# An antibody Fv against UPF0235 protein Mflv_3569

This site on UPF0235 protein Mflv_3569, from Mycolicibacterium gilvum, poses a problem of mixed chemistry. Hydrophobic side chains lie among charged groups and exposed backbone, so a binder must cover the greasy surface while compensating any polar group that it deprives of water.

Target sequence: MAELISVRVKPGSRKGPLVEAGEDGALTLYVQERAVDGKANEAVTKLLAEHLGVPRSRIELVSGATSRHKRFRIG

Starting Fv: VH: QVQLQQWGAGLLKPSETLSLTCAVYGGSLSDVYWSWIRQPPGKGLEWIGEIDHNMPPHYNPSLKSRVTMSVDTSKNQFSLKVSSVTAADTAVYFCARSHDFPSGGHVWGKGTTVTVSS VL: QSVLTQPPSASGTPGQRVSISCSGSSSNIGGVSVWWYQQLPGTAPKLLIFFNQIRPSGVPDRFSGSKSGTSASLAISGLRSEDEADYYCAATDSIRGTVVFGTGTKVTVL

Backbone model:
Amino acid sequence: MAELISVRVKPGSRKGPLVEAGEDGALTLYVQERAVDGKANEAVTKLLAEHLGVPRSRIELVSGATSRHKRFRIG
Amino acid sequence: QVQLQQWGAGLLKPSETLSLTCAVYGGSLSDVYWSWIRQPPGKGLEWIGEIDHNMPPHYNPSLKSRVTMSVDTSKNQFSLKVSSVTAADTAVYFCARSHDFPSGGHVWGKGTTVTVSS
Amino acid sequence: QSVLTQPPSASGTPGQRVSISCSGSSSNIGGVSVWWYQQLPGTAPKLLIFFNQIRPSGVPDRFSGSKSGTSASLAISGLRSEDEADYYCAATDSIRGTVVFGTGTKVTVL
């Protein structure tokens, strides 16, 4: 059974790379790559994979390619 | 900051329908999942099901024939109905909210005690 | 029978480390993440750990989770009297098509 995880992304952030987990379990991913450069999605995916401790190949962006609210499948 | 408040009738007779409501305060309603979990007295936790406003609910197969869950987005509420109750449905019922699917939930309500008379 | 099996109890003195196992199978822990809940007496469960090892904000770092194969573990280091509670693991199970909770472990601080 595949797992779906929702995250909020803050691109172009000097805080990045960083993952914050809120009190309610919401994950916020900070990356230095800017959204306008077109590299933010891959940077977010790599950061998420590292944080979850799973291979990058198990993580697929399934919604929110142009949004700061993204959903990933962990397969 | 996210808080859940739940309510509903706490004492039922066999064959009646259990009806519980959970309201969500704070946080976004988009991209979240709502679930119901129950705990019979002195026992462990049983997942009932999970729903969001965009997808059909996912129910525990052992309860599926008797369970209906729904979301009212205008009120930030979600509800559980369990039909044809028996003493085996006596439990504390918890609502929960999650950003991930499927899950046991990130934030839980305080619970509603439901007793089905024998 | 129970899908996720935990020891019924665990104990320690203040300051010690207590570990709680959660034994599952390839249809659950072997393929998906493990979540951990603390239930203080008379209260609702509270999330301690999700995705095997991630702590929500507000959960002390003395709580840690790990997973290997079809088993997971919750560790409580620096045990404190307020840690006396029931602890449950949780994961999805592909055979049952549902989220399953562990059998529960009562932690006692001596």
């Amino acid at each position: 059974m595949a797992e779906l995880i929702s995250v909020r992304v803050k691109p172009g952030s000097r805080k990045g790379p960083l993952v914050e987990a809120g009190e309610d379990g919401a994950l916020t991913l900070y990356v230095q790559e800017r959204a306008v450069d077109g590299k933010a999605n891959e940077a977010v995916t790599k950061l998420l994979a590292e944080h979850l401790g799973v291979p990058r190949s198990r993580i697929e962006l399934v919604s929110g390619a142009t949004s700061r609210h993204k959903r990933f499948r962990i397969g | 900051q996210v808080q859940l408040q739940q309510w509903g009738a706490g004492l039922l007779k066999p064959s009646e329908t259990l009806s519980l409501t959970c309201a969500v305060y704070g946080g976004s309603l988009s991209d979240v999942y709502w679930s119901w979990i129950r705990q019979p007295p002195g026992k462990g936790l049983e997942w009932i099901g999970e729903i969001d406003h965009n997808m059909p609910p996912h129910y525990n197969p052992s309860l599926k024939s008797r369970v209906t869950m729904s979301v009212d987005t205008s009120k930030n509420q979600f509800s559980l109905k369990v039909s044809s109750v028996t003493a085996a449905d006596t439990a504390v019922y918890f609502c929960a909210r999650s950003h991930d699917f499927p899950s046991g939930g990130h934030v839980w309500g305080k619970g509603t005690t439901v007793t089905v008379s024998s | 029978q129970s899908v996720l099996t935990q020891p019924p109890s665990a104990s320690g003195t203040p300051g010690q480390r207590v570990s709680i196992s959660c034994s599952g199978s390839s249809s659950n822990i072997g393929g998906v993440s493990v979540w951990w809940y603390q239930q203080l007496p008379g209260t609702a469960p509270k999330l301690l750990i999700f995705f095997n090892q991630i702590r929500p904000s507000g959960v002390p770092d003395r709580f840690s989770g790990s997973k290997s194969g079809t088993s997971a573990s919750l560790a409580i280091s620096g045990l404190r009297s307020e840690d006396e509670a029931d602890y449950y693991c949780a994961a999805t199970d592909s055979i049952r098509g549902t989220v399953v909770f562990g059998t529960g472990t009562k932690v006692t601080v001596l």

All structures and outcomes here are computational predictions, assessed at the interface rather than measured. Numbering is sequential along each chain and follows no antibody scheme. Binder residues are labelled heavy-chain or light-chain.

At the start, the heavy-chain CDR-H3 loop lies along target Leu4, Ile5 and Ser6 and reaches target Asp24, while CDR-H1 meets target Arg71. The light chain contacts target Glu3, the loop around Glu23 and the helix bearing His51. Each trial alters the parent, meaning the best design so far, and is compared with it.

Trial 1. Arginine goes in place of heavy-chain His106, which rests against target Asp24 and Gly25, and lysine in place of light-chain Ser33, which hydrogen-bonds to target Glu3. Following these swaps, the Fv is predicted to bind far more weakly, and the parent stays. No reliable pose emerges, so placing positive charges near acidic residues is evidently not enough.

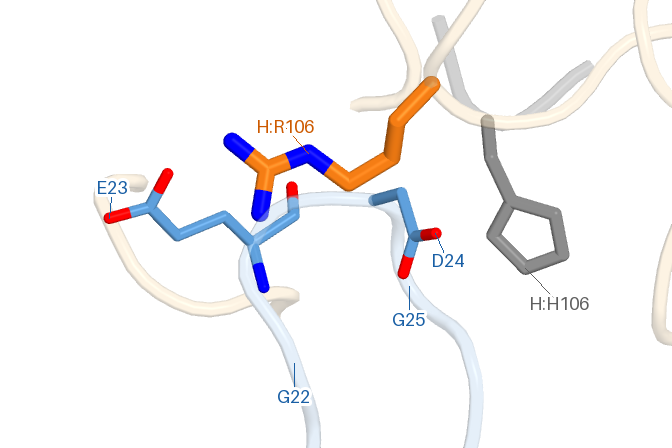
Arginine (orange) in place of heavy-chain His106 (gray), with target Gly22 to Gly25 (blue). These views use one predicted model apiece and draw its polar contacts as dashes; a bond that most other predictions lack is treated as absent in the text.

Trial 2. Lysine goes in place of heavy-chain Phe101, whose backbone pairs with target Leu4, and arginine in place of light-chain Gln53, which hydrogen-bonds to the target His51 backbone. Under these swaps, modelled binding is slightly better, and both carry forward. The lysine keeps the backbone pairing, while the arginine reaches the backbones of target Glu50 and His51. Its long, branched hydrogen-bond donor may suit this helix.

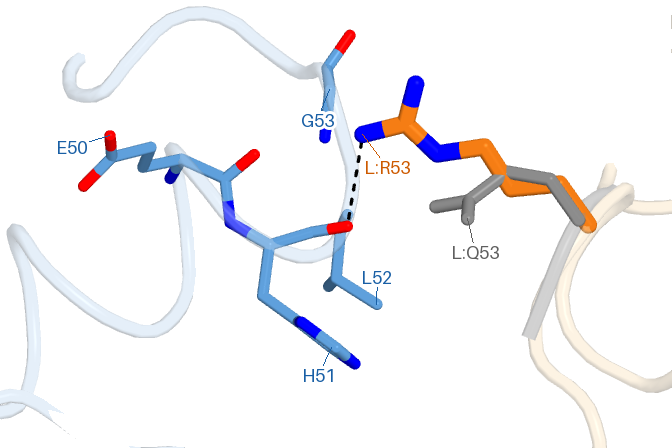
Arginine in place of light-chain Gln53, with target Glu50 to Gly53.

Trial 3. Tyrosine goes in place of light-chain Val32, which touches target Glu3, and tryptophan in place of light-chain Thr92, which touches target Met1. Predicted affinity is greatly reduced, and neither swap is kept. The complex has no dependable arrangement, leaving no contacts to explain the loss.

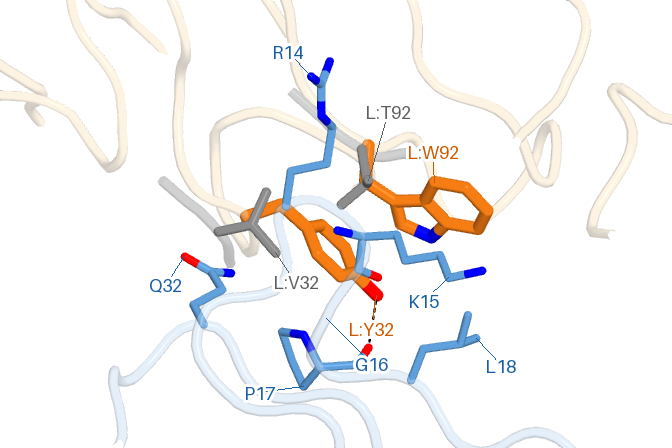
Tyrosine and tryptophan in place of light-chain Val32 and Thr92, parent superimposed, with target Arg14 to Leu18 and Gln32.

Trial 4. Asparagine goes in place of light-chain Val32, beside target Glu3, and methionine in place of light-chain Arg53, which bonds to the target helix backbone. This variant probably binds less strongly, by prediction, and is set aside. The asparagine only grazes target Met1 and Glu3, and the methionine only grazes His51. Methionine's side chain cannot donate hydrogen bonds, which may contribute.

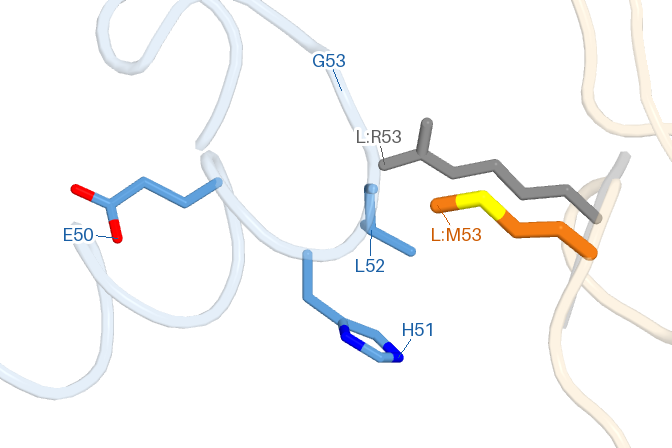
Methionine in place of light-chain Arg53, with target Glu50 to Gly53.

Trial 5. Asparagine goes in place of heavy-chain Lys101, the backbone partner of target Leu4, and alanine in place of light-chain Thr98, which has no consistent contact. In computed binding, the variant falls far below the parent, which stays. The asparagine hydrogen-bonds to the backbones of target Ala2 and Leu4, and the alanine brushes Met1. Lost packing around target Glu3 and a lost bond to Glu50 may outweigh those gains.

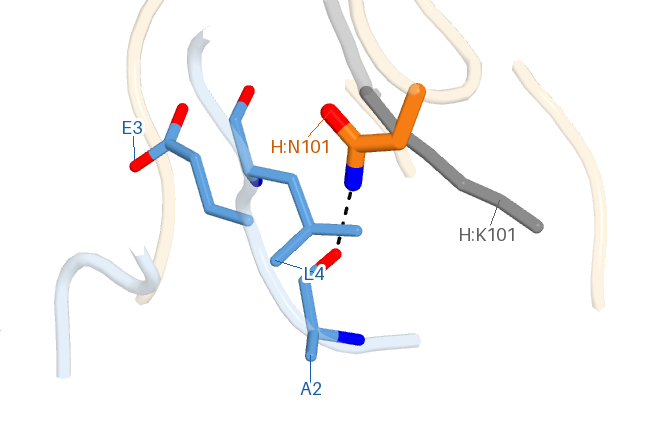
Asparagine in place of heavy-chain Lys101, with target Ala2, Glu3 and Leu4.

Trial 6. Tyrosine goes in place of heavy-chain Lys101, paired with target Leu4, and tryptophan in place of light-chain Thr92, against target Met1. Following these swaps, the Fv is predicted to bind more strongly and becomes the parent. The tyrosine keeps the backbone bond and adds packing on target Leu4, the tryptophan meets Met1, and heavy-chain Asp52 gains a salt bridge to target Arg71. The rings plausibly cover their hydrophobic neighbours better, though neither can take sole credit.

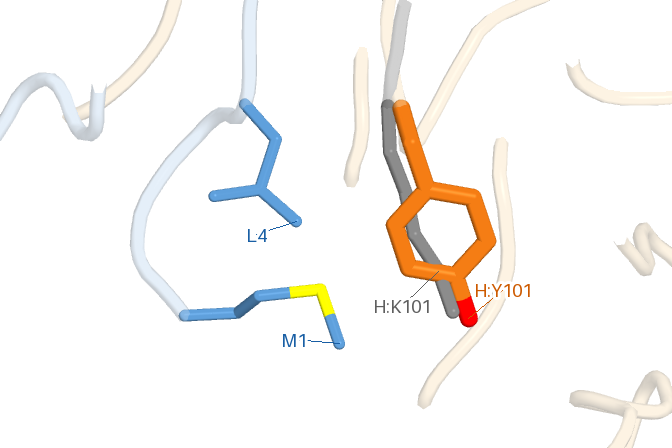
Tyrosine in place of heavy-chain Lys101, with target Met1 and Leu4.

Trial 7. Lysine goes in place of light-chain Ser33, bonded to target Glu3, and asparagine in place of light-chain Phe50, a framework residue covering target Gly25 and Leu27. Under these swaps, predicted binding is far worse, and both are dropped. The pose is uncertain, perhaps because a compact polar contact and a hydrophobic one are disturbed together.

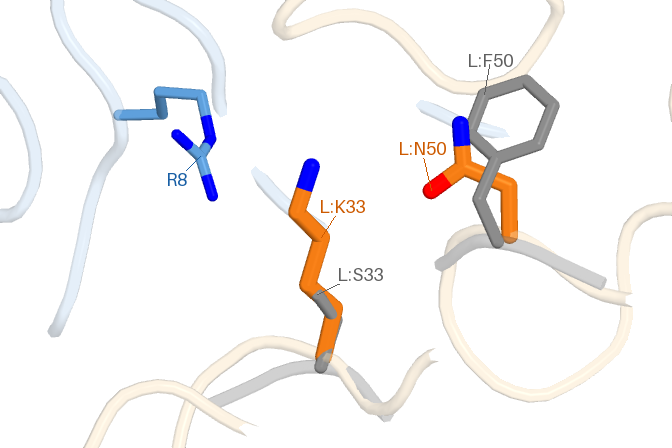
Lysine and asparagine in place of light-chain Ser33 and Phe50, parent superimposed, with target Arg8.

Trial 8. Tryptophan goes in place of heavy-chain Asp100, against target Ile5, and lysine in place of light-chain Phe51, against target Ile5, Leu52 and Ile74. Computed affinity is sharply reduced, so the parent stands. No convincing pose is found. Added bulk might crowd this hydrophobic patch, and a charge would be costly to bury there.

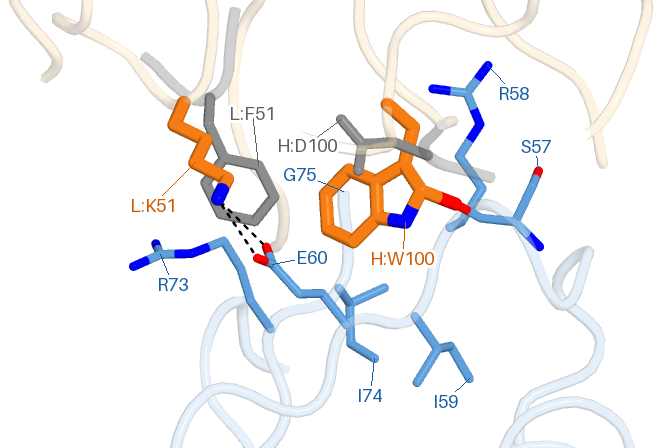
Tryptophan and lysine in place of heavy-chain Asp100 and light-chain Phe51, parent superimposed, with target Ser57 to Glu60 and Arg73 to Gly75.

Trial 9. Serine goes in place of heavy-chain Tyr101, which holds target Leu4, and asparagine in place of heavy-chain Pro102, which touches target Glu3. This variant is expected to bind much less strongly and is discarded. Both new residues make only glancing contact, and heavy-chain His99 loses its backbone bond to target Ser6. Removing a ring and a rigid proline may loosen CDR-H3.

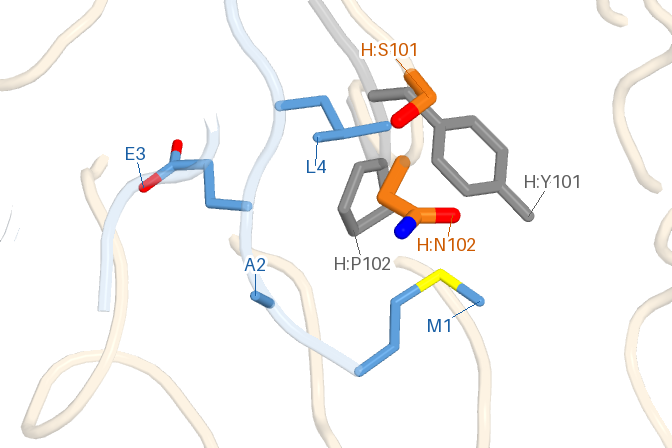
Serine and asparagine in place of heavy-chain Tyr101 and Pro102, with target Met1 to Leu4.

Trial 10. Tyrosine goes in place of heavy-chain Pro102, beside target Glu3, and methionine in place of light-chain Phe51, on target Ile5, Leu52 and Ile74. Modelled binding greatly underperforms that of the parent, which remains. Without a trustworthy pose the cause is unclear, although both swaps exchange a rigid ring for greater freedom in the backbone or side chain.

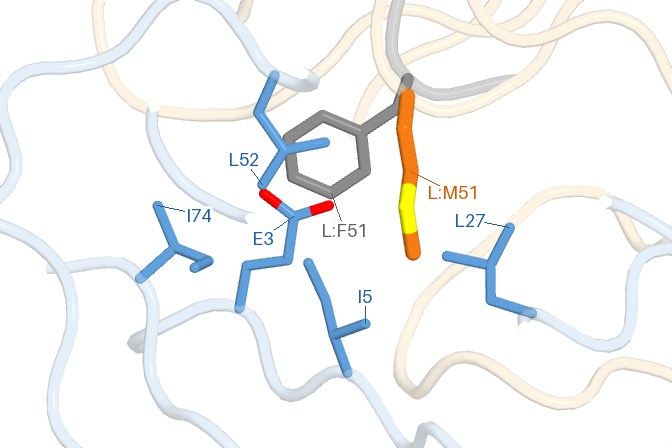
Methionine in place of light-chain Phe51, with target Ile5, Leu27, Leu52 and Ile74.

Trial 11. Histidine goes in place of light-chain Ser33, doubly bonded to target Glu3, and tyrosine in place of light-chain Phe50, on target Gly25 and Leu27. Following these swaps, the Fv is predicted to bind more weakly, and neither is retained. The histidine keeps one bond to target Glu3, while the tyrosine bonds to the Gly25 backbone but leaves Leu27. The new polar contact may not repay these losses.

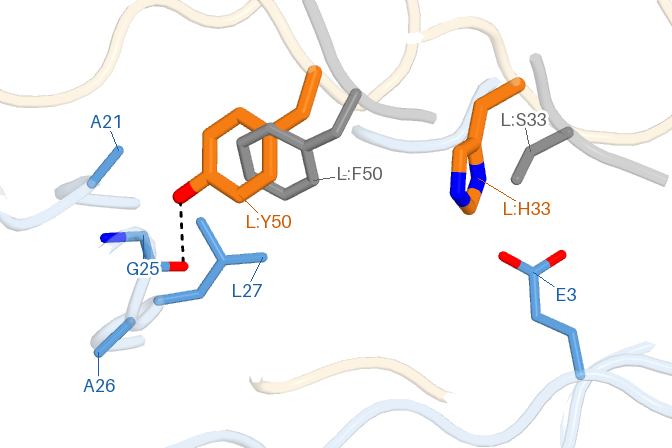
Histidine and tyrosine in place of light-chain Ser33 and Phe50, with target Glu3, Ala21, Gly25 and Leu27.

Trial 12. Threonine goes in place of heavy-chain Tyr101, on target Leu4, and tyrosine in place of light-chain Val32, on target Glu3. Under these swaps, computed binding is much worse, and the parent stays. The Fv cannot be placed reliably, so lost aromatic packing on target Leu4 is only a possible explanation.

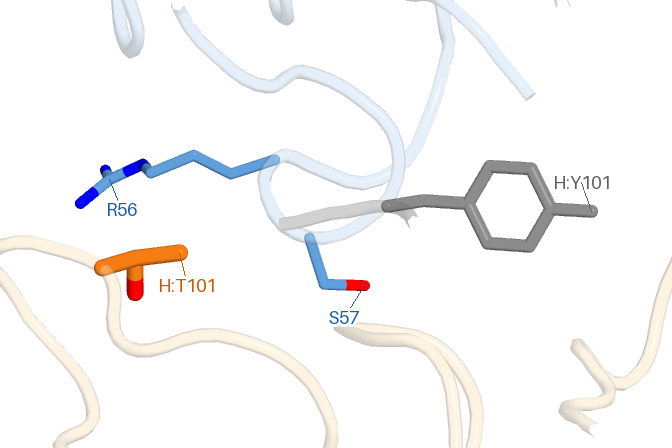
Threonine in place of heavy-chain Tyr101, parent superimposed, with target Arg56 and Ser57.

Trial 13. Tryptophan goes in place of heavy-chain Asp52, salt-bridged to target Arg71, and valine in place of light-chain Phe50, on target Gly25 and Leu27. Predicted affinity is reduced, and the pair is dropped. Both replacements scarcely reach those partners. Tryptophan offers no negative charge, and valine is probably too short to replace the ring.

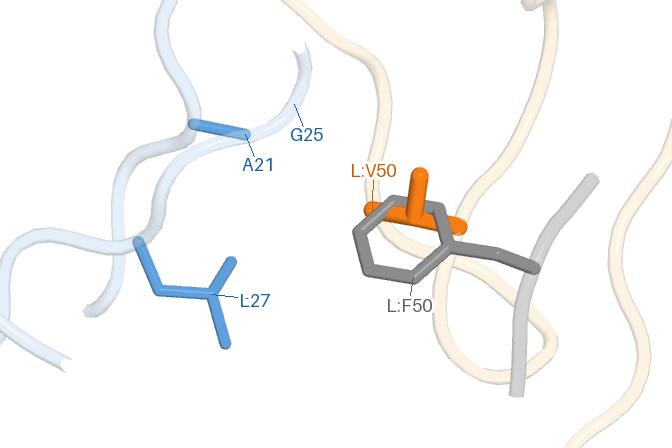
Valine in place of light-chain Phe50, with target Ala21, Gly25 and Leu27.

Trial 14. Threonine goes in place of heavy-chain Asp100, against target Ile5, and serine in place of heavy-chain His106, which bonds to target Asp24 and touches Gly25. This variant is expected to bind about as strongly, and the parent is kept. Both new side chains make little contact. Gains elsewhere, including heavy-chain Met55 against target Leu4, may compensate.

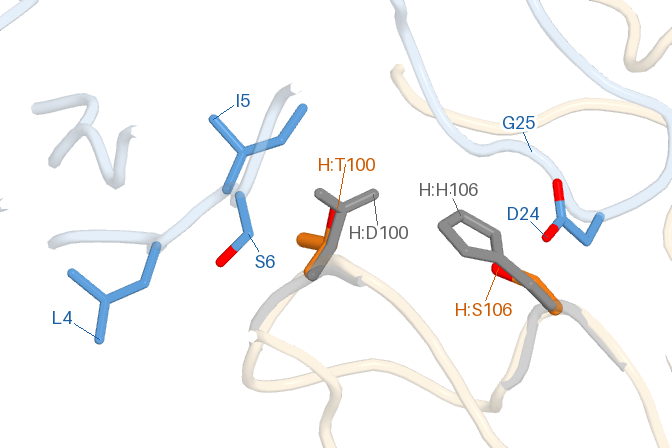
Threonine and serine in place of heavy-chain Asp100 and His106, with target Leu4 to Ser6, Asp24 and Gly25.

Trial 15. Leucine goes in place of heavy-chain Asp100, against target Ile5, and tyrosine in place of light-chain Val32, against target Glu3. In predicted binding, this variant outperforms the parent and replaces it. The leucine plausibly gives target Ile5 a better-matched, nonpolar neighbour. The tyrosine covers target Met1 and Glu3 and bonds to the Met1 backbone, while heavy-chain Arg97 gains a salt bridge to target Asp24. The same tyrosine accompanies large losses in trials 3 and 12, so any benefit appears to depend on its surroundings.

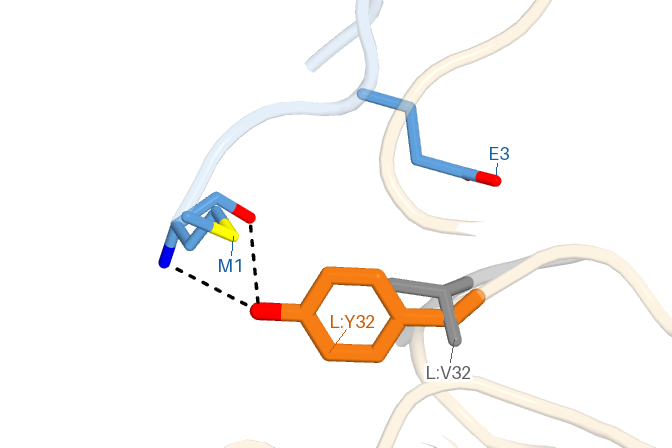
Tyrosine in place of light-chain Val32, with target Met1 and Glu3.

Trial 16. Tyrosine goes in place of heavy-chain His106, on target Asp24 and Gly25, and arginine in place of light-chain Trp92, on target Met1. Following these swaps, the modelled Fv binds far more weakly, and the parent stands. The arginine still meets target Met1, but the tyrosine has no lasting partner. The pose moves and two bonds to target Arg71 disappear, suggesting disruption well beyond the swapped residues.

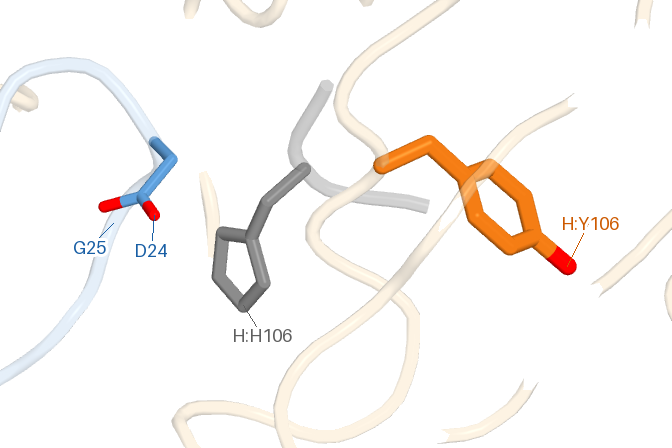
Tyrosine in place of heavy-chain His106, with target Asp24 and Gly25.

Trial 17. Isoleucine goes in place of heavy-chain Tyr33, hydrogen-bonded to target Arg71, and serine in place of light-chain Trp92, on target Met1. Under these swaps, predicted binding is far worse, and both are discarded. The isoleucine loses steady contact, while the serine still touches target Met1. The missing hydrogen bond and smaller covering surface may both matter.

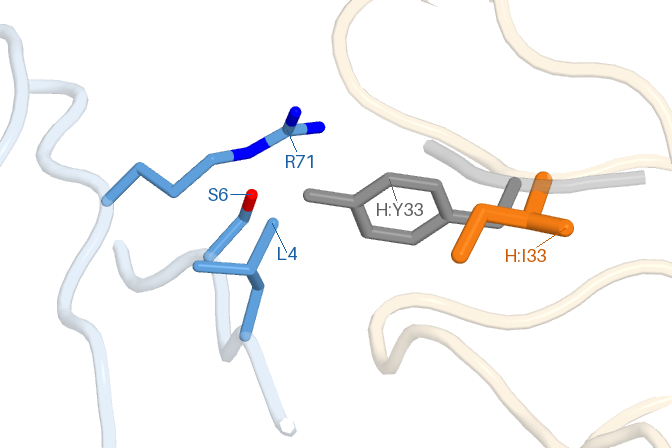
Isoleucine in place of heavy-chain Tyr33, with target Leu4, Ser6 and Arg71.

Trial 18. Valine goes in place of heavy-chain Pro102, on target Met1 and Glu3, and glutamine in place of heavy-chain His106, on target Asp24 and Gly25. Computed affinity is greatly reduced, so the parent stays. The Fv repositions, with the valine on target Ser6 and the glutamine backbone paired with Asp24. Bonds to target Arg71 are lost, a likely cost of the shift.

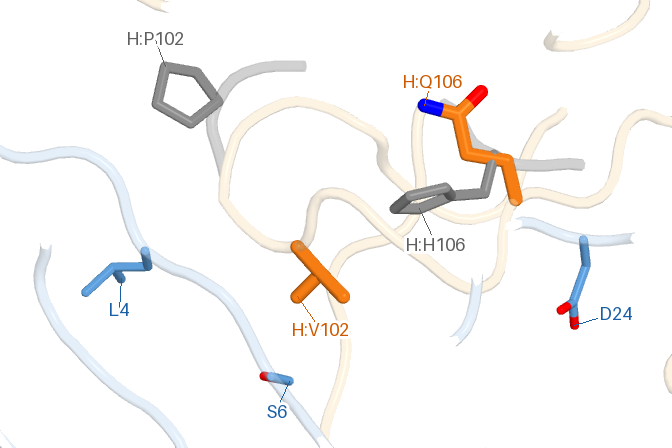
Valine and glutamine in place of heavy-chain Pro102 and His106, parent superimposed, with target Leu4, Ser6 and Asp24.

Trial 19. Threonine goes in place of heavy-chain His106, on target Asp24 and Gly25, and tyrosine in place of light-chain Ser33, bonded to target Glu3. Predicted binding falls far short of the parent's, and neither swap is kept. The threonine bonds to the target Asp24 backbone. The tyrosine lies against target Glu3, Val54 and Ile74 without serine's hydrogen bonds, possibly covering the glutamate while leaving it unsatisfied.

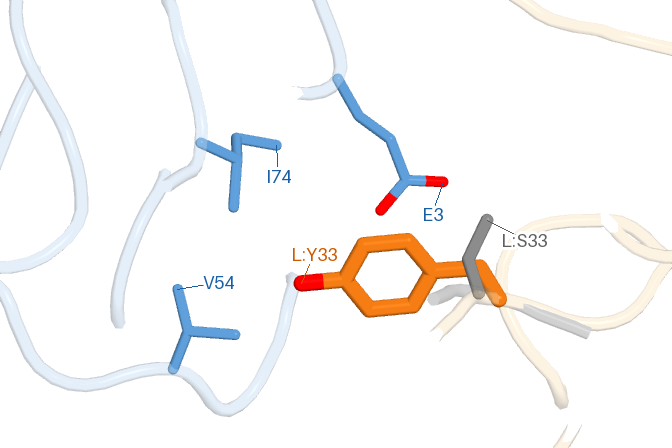
Tyrosine in place of light-chain Ser33, with target Glu3, Val54 and Ile74.

The best design overall comes from trial 15. It is predicted to bind far better than the start, with a confidently modelled interface. It carries heavy-chain Leu100 and Tyr101 and light-chain Tyr32, Arg53 and Trp92.

Final Fv: VH: QVQLQQWGAGLLKPSETLSLTCAVYGGSLSDVYWSWIRQPPGKGLEWIGEIDHNMPPHYNPSLKSRVTMSVDTSKNQFSLKVSSVTAADTAVYFCARSHLYPSGGHVWGKGTTVTVSS VL: QSVLTQPPSASGTPGQRVSISCSGSSSNIGGYSVWWYQQLPGTAPKLLIFFNRIRPSGVPDRFSGSKSGTSASLAISGLRSEDEADYYCAAWDSIRGTVVFGTGTKVTVL

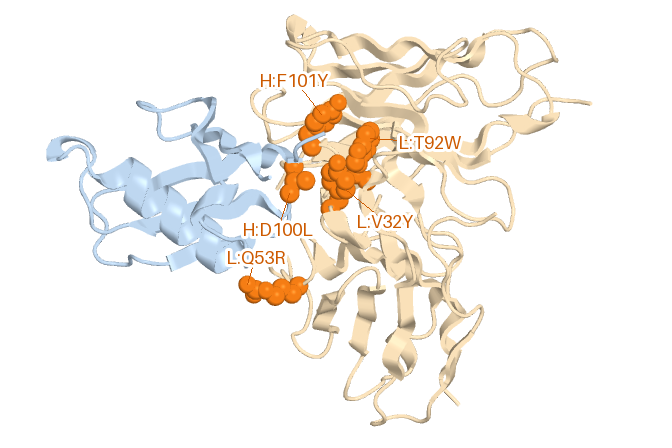
The final complex, with the target pale blue, the binder pale orange and side chains that differ from the start as orange spheres.

The predictions favor a binder that pairs with the target's backbone and covers the adjoining hydrophobic surface, though paired swaps leave individual preferences tentative. Heavy-chain His99 and Tyr101 supply backbone bonds to target Ser6 and Leu4, supported by nonpolar heavy-chain Leu100 and rigid heavy-chain Pro102. Aromatic rings are favored at heavy-chain 101, at light-chain 50 and 51 over target Leu27, Leu52 and Ile74, and, in suitable surroundings, at light-chain 32 and 92 around target Met1.

Among polar contacts, the predictions favor small light-chain Ser33 for target Glu3, heavy-chain Tyr33 and Asp52 for target Arg71, heavy-chain Arg97 and His106 beside target Asp24, and a hydrogen-bond donor at light-chain 53 for the helix. They argue against enlarging light-chain Ser33, putting bulkier residues at heavy-chain 106, removing the CDR-H3 proline, or trading the interface's aromatic rings for small or charged side chains.